Side-chain replacements in a minibinder for flavodoxin

The target is a bacterial flavodoxin: MKIGIIIHSHTGNTNLVAKKIREELEKRGHDVEFHRLKIAGGWHRGIREIRFESPPDAAACDALVLGSPVEGMALSPVMKTYLKNVGPLEGQRIALLVTQHFARPSLGGNRAVRQMEKICAGKGGEICASAIVNWTNKERELQIAEAVERLSGAFGD

The starting design is a 65-residue minibinder: DEMEAFFVYYIGRPDGAELFLDDVRERLADDLPSPAEAEEALRIMRDLYDSAFEDEDYFLDAYFG

Predicted structure:
Amino acid sequence: MKIGIIIHSHTGNTNLVAKKIREELEKRGHDVEFHRLKIAGGWHRGIREIRFESPPDAAACDALVLGSPVEGMALSPVMKTYLKNVGPLEGQRIALLVTQHFARPSLGGNRAVRQMEKICAGKGGEICASAIVNWTNKERELQIAEAVERLSGAFGD
Amino acid sequence: DEMEAFFVYYIGRPDGAELFLDDVRERLADDLPSPAEAEEALRIMRDLYDSAFEDEDYFLDAYFG
Repeated sequence: MKIGIIIHSHTGNTNLVAKKIREELEKRGHDVEFHRLKIAGGWHRGIREIRFESPPDAAACDALVLGSPVEGMALSPVMKTYLKNVGPLEGQRIALLVTQHFARPSLGGNRAVRQMEKICAGKGGEICASAIVNWTNKERELQIAEAVERLSGAFGD
Repeated sequence: DEMEAFFVYYIGRPDGAELFLDDVRERLADDLPSPAEAEEALRIMRDLYDSAFEDEDYFLDAYFG
């Protein structure tokens, strides 16, 4: 199937995991488009109005992997803004990736997942799976592998 | 550079800590935490803000997940 990976990544952590998900989805025989969101004019301190440079069309794919870091204790406003501005997601199957610094999912990751679920479900999308990777975990590589397996398998075959 | 500009936006102001925490509160408002969760999140973020004077890279890595 045609799968869109759409991510925001500031420190590169989300991008690293998302590229591993791309590799696994391609090994499973999917046609994968990979998009890292680009802010028009670049990111700025105190930015309140986020505009995108050539944002991807989420409706062009059969399924989506949406990836974002936690910023502070919640979903990055970059991904939040993108999702609020997309059109209807009916018929889309969606897998969610979140990266965070802190060990406990209650310190941002759970909230970021819920925020994305609410927006996507409100637009008719179906959340099939989610994963949170905490970057300071001693077993980070295992956690990444588990997230990749879970999210790459979310769409069936 | 841009991430350093984010840090300097708060640190260069006399009310920088309060502005930083108000930003965190705004981000949490989208999905209201319990009072205990909010208190813990703000405490951790205040500690993170204070640590930035000694270790900017840690602050940026921790904040921007």

All structures and binding effects described here are computed predictions, not experimental measurements.

The first design makes the binder replacements A5L + E40F + A41S + Y63I and ranks worse than the starting sequence, which remains the reference for comparison. F40 still touches target R104 but cannot form the salt bridge that glutamate made. S41 trades target M73 for L107, and L5 finds no lasting partner. I63 keeps the backbone hydrogen bond to target G72 but loses the tyrosine's packing against E71 and G72. The binder also moves, and any of these changes could contribute.

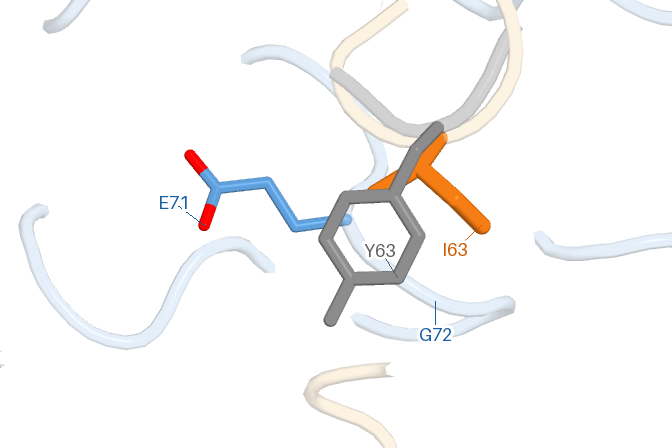
Binder replacement Y63I beside target E71 and G72, with the old side chain gray, the new one orange and target residues blue. Dashes in these pictures mark polar contacts in a single prediction; the text goes by what most predictions agree on, which may be fewer bonds.

E2F + A62Y is predicted to impair binding severely. In the reference, E2 in the binder's first helix lies against target W43, and A62 in the fourth helix against target H101. The variant cannot be placed reliably, so its contacts are unknown. One possibility is that tyrosine needs more room than the alanine site offers.

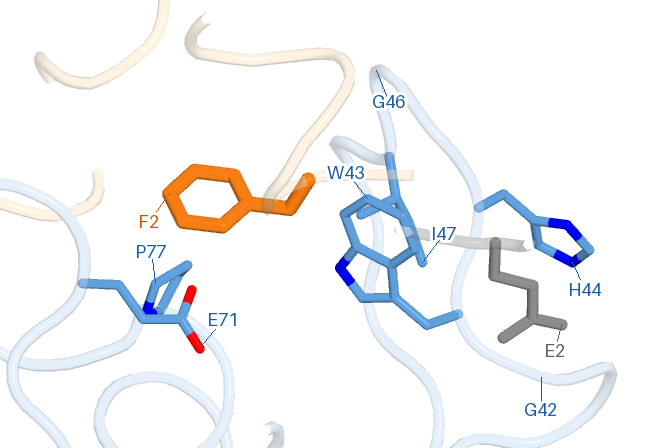
E2F overlaid on the reference pose, near target W43, H44 and E71.

A5Q + A62L also ranks far worse. Binder A5 only grazes target R45, so it has little contact to lose. Again no dependable binding mode emerges, and again A62 has been enlarged, which strengthens the suspicion of crowding against target H101 without proving it.

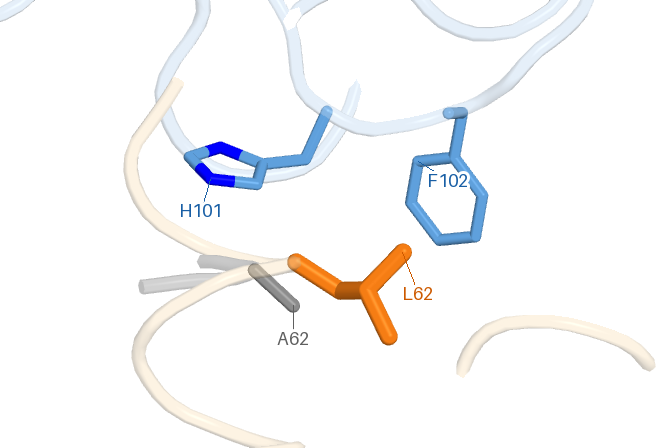
A62L beside target H101 and F102.

E2V + M3R + F7Y + I44V is predicted to improve binding and becomes the reference. V2 extends the contact with target W43 to H10 and G42, a surface of rings and backbone that plausibly suits a nonpolar side chain. R3 gives up methionine's contact with target H10 and merely brushes T11, while position 7 has no regular partner before or after. In the third helix, the smaller V44 retains target M73 and F102 but not L107. Elsewhere, binder Y10 gains target W43, and binder R27 loses its salt bridge to E71. The credit cannot be assigned to any single replacement.

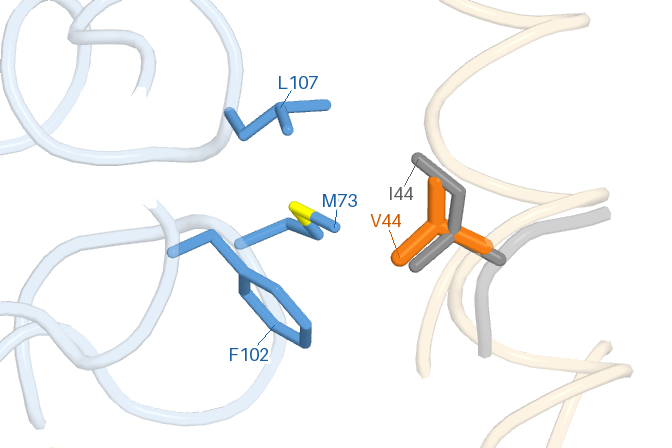
I44V beside target M73, F102 and L107.

With A5D + P33D + Y58F + Y63W, the design ranks far worse. D33, in a binder loop, gains salt bridges to target R111 and R114. However, F58 lacks the hydroxyl that hydrogen-bonded to target H101 and now hardly reaches that residue. W63 keeps target G72 but loses E71, and D5 leaves target W43, as do binder F6 and Y9. New salt bridges evidently do not guarantee a better prediction when other contacts are given up.

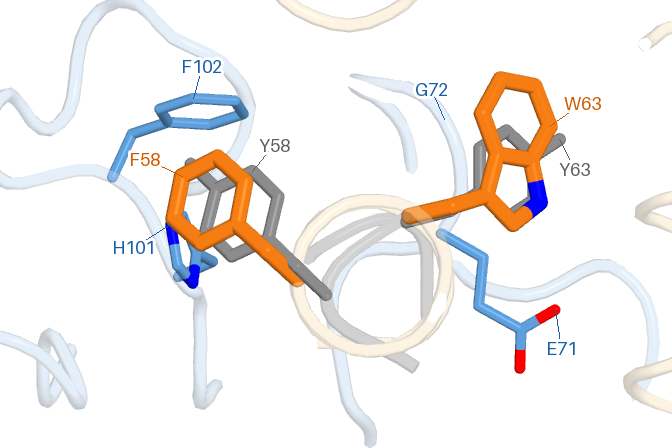
Y63W and Y58F with target E71, G72, H101 and F102.

V2W + G65S is predicted to be helpful, and both replacements are carried forward. W2 covers target H10, G42 and W43 as valine did, but with a broad aromatic face. At the binder's C-terminus, glycine could offer only backbone hydrogen bonds, to target N13, T99 and V70. S65 keeps those to N13 and T99, bonds through its hydroxyl to the backbone of V70 and H101, and nestles against V70 and Q100. A small polar side chain seems well matched to this site, although W2 may share in the gain.

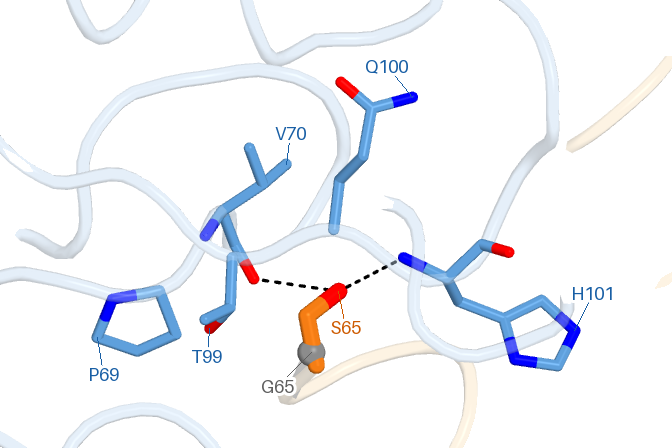
G65S among target P69, V70, T99, Q100 and H101.

Y63R + F64Y is predicted to be very harmful. In the reference, these neighbors at the end of the fourth helix present aromatic rings to the target: Y63 to E71 and G72, and F64 to H10, W43 and E71. No trustworthy complex is obtained for the variant. Arginine might look like a partner for target E71, but it may replace the ring's packing poorly, and the added hydroxyl at position 64 could also be responsible.

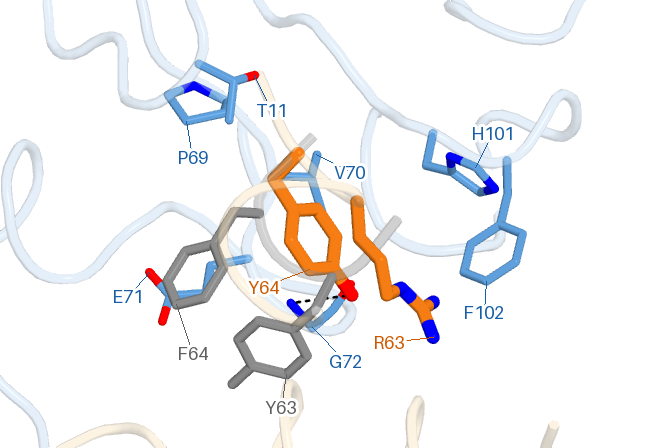
F64Y and Y63R near target T11, V70, E71, G72 and H101.

For D23R + R27L, in the second helix, the ranking is far worse. Binder D23 formed a salt bridge with target R45, whereas R23 carries the same charge as that residue and has no persistent contact. In this reference, R27 binds both the side chain and the backbone of target E71 and touches P77. Leucine has no polar group for such bonds, and L27 instead makes a backbone hydrogen bond to target R111 as the binder settles in a different position. The first helix loses contacts with target H10 and W43.

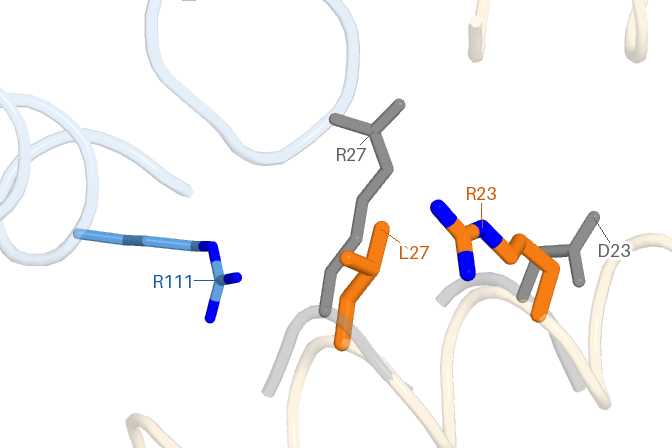
R27L and D23R, with the earlier binder overlaid on the new pose and target R111 drawn.

L48I + A62L is predicted to impair binding greatly, and the model finds no convincing placement. Binder L48 had only a glancing contact with target F102, and isoleucine is a conservative substitute. Every enlargement of A62 so far has accompanied this kind of result, so limited space beside target H101 is the likelier explanation.

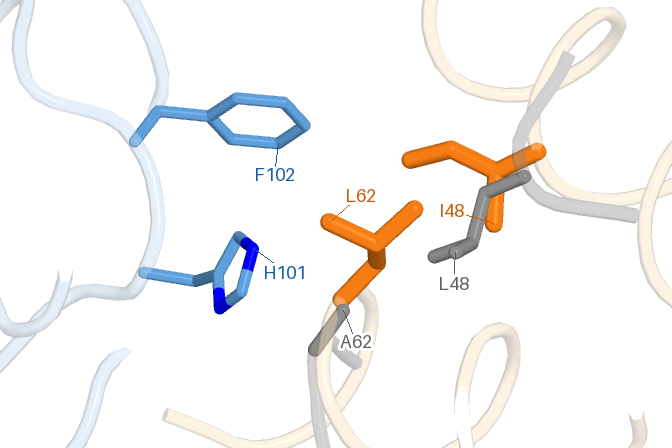
A62L and L48I near target H101 and F102.

F6P + A41Y ranks worse than the reference. Y41 keeps alanine's contact with target M73, adds L107 and hydrogen-bonds to the backbone of S106. P6 still touches target W43, but binder W2 loses H10 and W43, and Y9 loses W43. Proline lacks the amide hydrogen that a helix needs, so it may disturb the first helix enough to outweigh anything Y41 adds.

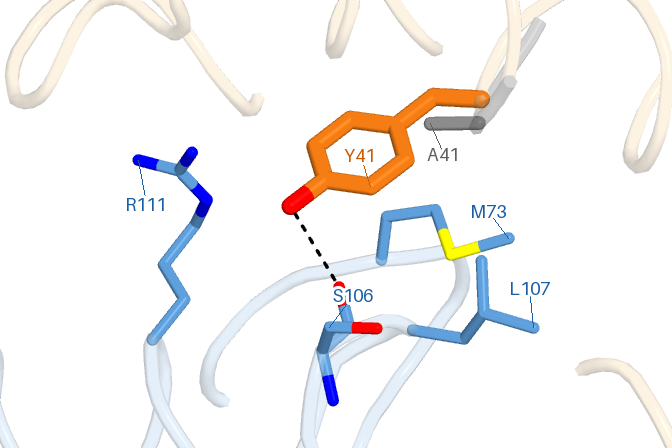
A41Y with target M73, S106, L107 and R111.

F6L + R27E + D31L + F64D is predicted to be highly harmful. The variant has no reliable pose, but the reference shows what is at stake. Binder F6 and F64 both rest against target W43, and both rings are removed. D31L takes away the carboxylate that pairs with target R111 and R114. R27E and F64D each put a negative charge where the old side chain met target E71, which could cause repulsion.

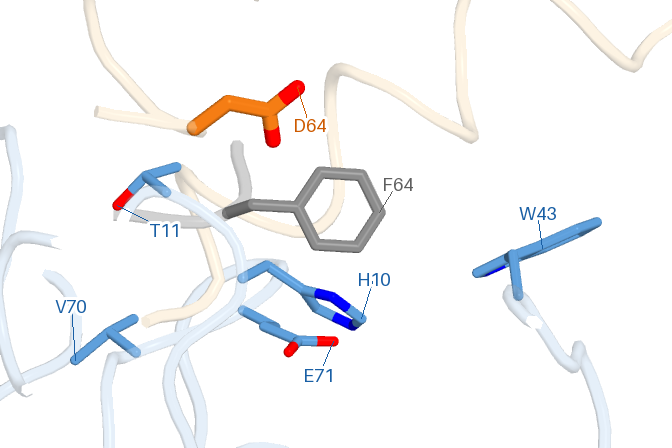
F64D overlaid on the reference pose, among target H10, T11, W43, V70 and E71.

The design with W2D + P33A ranks far worse. D2 touches target W43 and H44 but no longer H10 or G42, and binder Y9 and Y10 lose W43 as well. A33 just skims target R111, as proline did. Exchanging a large ring for a short, charged side chain plausibly costs packing, though removing proline could also loosen the binder's loop.

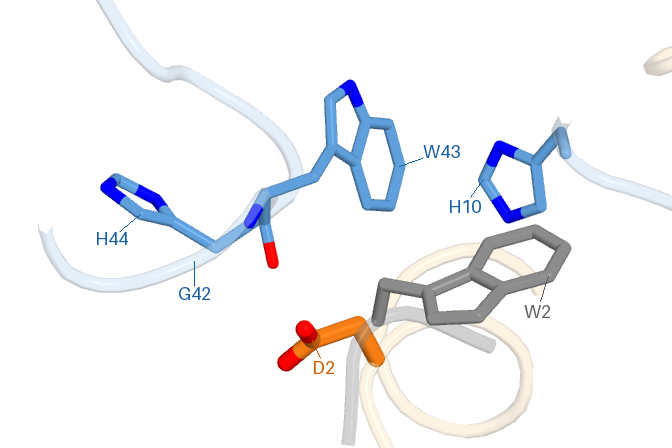
W2D with target H10, G42, W43 and H44.

R27Q + A38R is predicted to improve binding, making this design the new reference. Q27 gives up arginine's contacts with target E71 and P77, and instead hydrogen-bonds to the backbone of M73 and lies against A74. Position 38 stays clear of the target before and after. Binder V24 gains target M73, V44 regains L107 and F6 reaches R45, while Y9 and Y10 leave W43 and L28 leaves R111. A neutral hydrogen-bonding side chain appears to suit this target loop, though an indirect effect of R38 cannot be excluded.

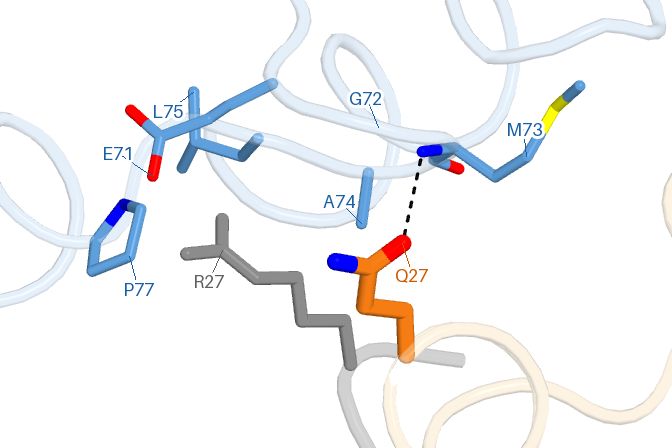
R27Q beside the target segment that includes E71, M73, A74 and P77.

P33R + Y63K is predicted to impair binding sharply, leaving the binder without a credible placement. P33R introduces a positive charge near target R111, and Y63K removes the ring that lay over target E71 and G72. As with arginine at position 63, the chance to pair with E71 brings no evident benefit, but either replacement could account for the result.

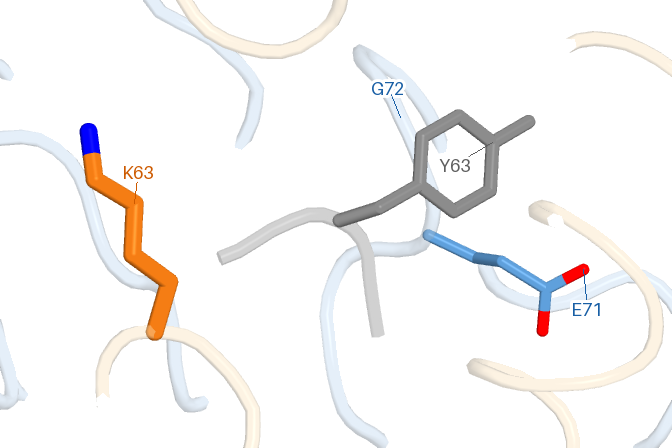
Y63K overlaid on the reference pose, beside target E71 and G72.

W2E + Y10F + V44I + S65G ranks worse. F10 still meets target R45, and I44 touches target M73, F102 and L107 just as valine did. E2 gains target G42 and a hydrogen bond to the backbone of W43 but loses H10. G65 forfeits serine's side-chain hydrogen bonds and packing, along with a backbone bond to target T11. The clearest contact losses thus fall at positions 2 and 65, consistent with the earlier gain from changing them together.

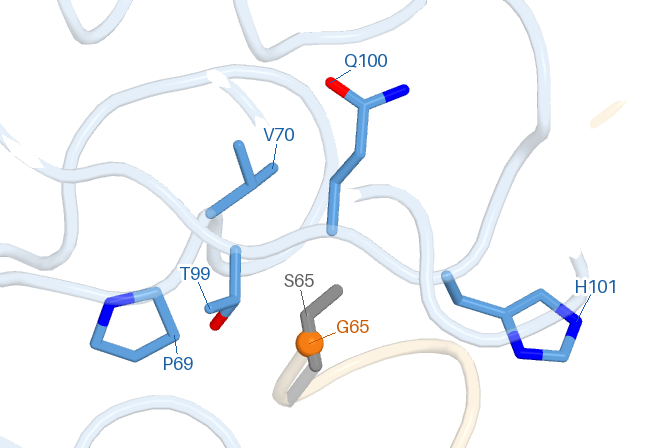
S65G among target P69, V70, T99, Q100 and H101.

Y10W + Y63R is predicted to be very harmful, and its position on the target is unresolved. Tryptophan adds bulk where binder Y10 meets target R45, which may matter. The recurring feature, however, is the loss of Y63 from target E71 and G72: every design that replaces it ranks worse, although none changes it alone.

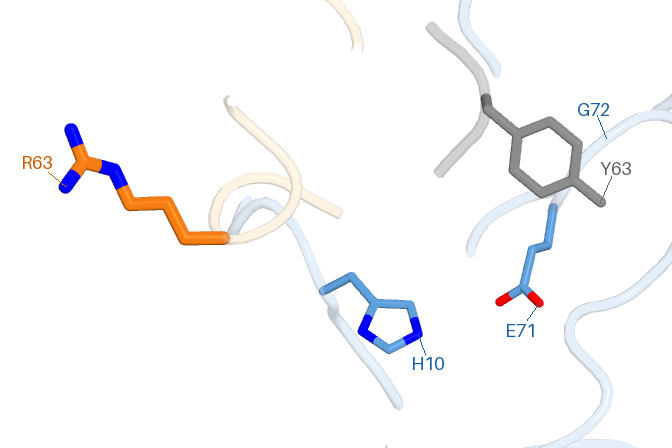
Y63R overlaid on the reference pose, near target H10, E71 and G72.

The best design carries E2W + M3R + F7Y + R27Q + A38R + I44V + G65S. It ranks far better than the start and has a confidently predicted interface.

Its sequence is: DWREAFYVYYIGRPDGAELFLDDVREQLADDLPSPAEREEALRVMRDLYDSAFEDEDYFLDAYFS

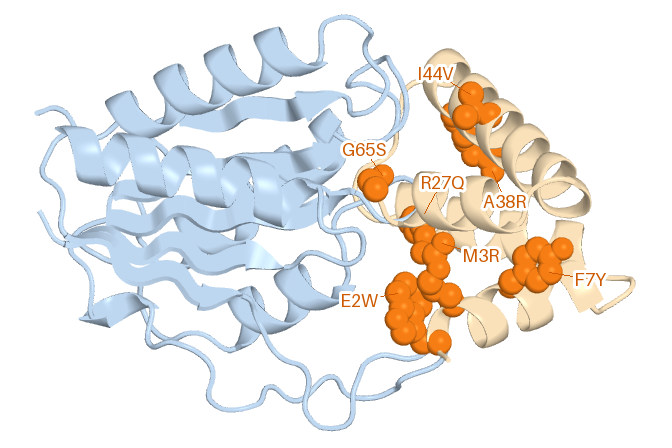
The whole final complex, with the target pale blue, the binder pale orange and side chains that differ from the start as orange spheres.

Against this flavodoxin, the predictions favor aromatic side chains around target H10, W43 and R45, supplied by binder W2, F6, Y9, Y10 and F64. They favor compact or flexible nonpolar residues, here binder V24, A41, V44 and M45, over the patch formed by target M73, F102 and L107. Acidic binder residues D31 and E40 complement target R114 and R104, and neutral Q27 bonds to the backbone of target M73. At the binder's C-terminal end, the preferred arrangement is Y58 hydrogen-bonding to target H101, a small A62 beside it, Y63 over target E71 and G72, and S65 bonding to the target backbone at V70 and H101.

The predictions disfavor designs that enlarge binder position 62, replace Y63, F64 or P33, put proline in the first helix, return an acidic residue to position 2, or remove the salt-bridging aspartates at 23 and 31. Because the replacements always come in groups, these are inferred preferences, best supported where the pattern repeats, as at binder positions 62 and 63.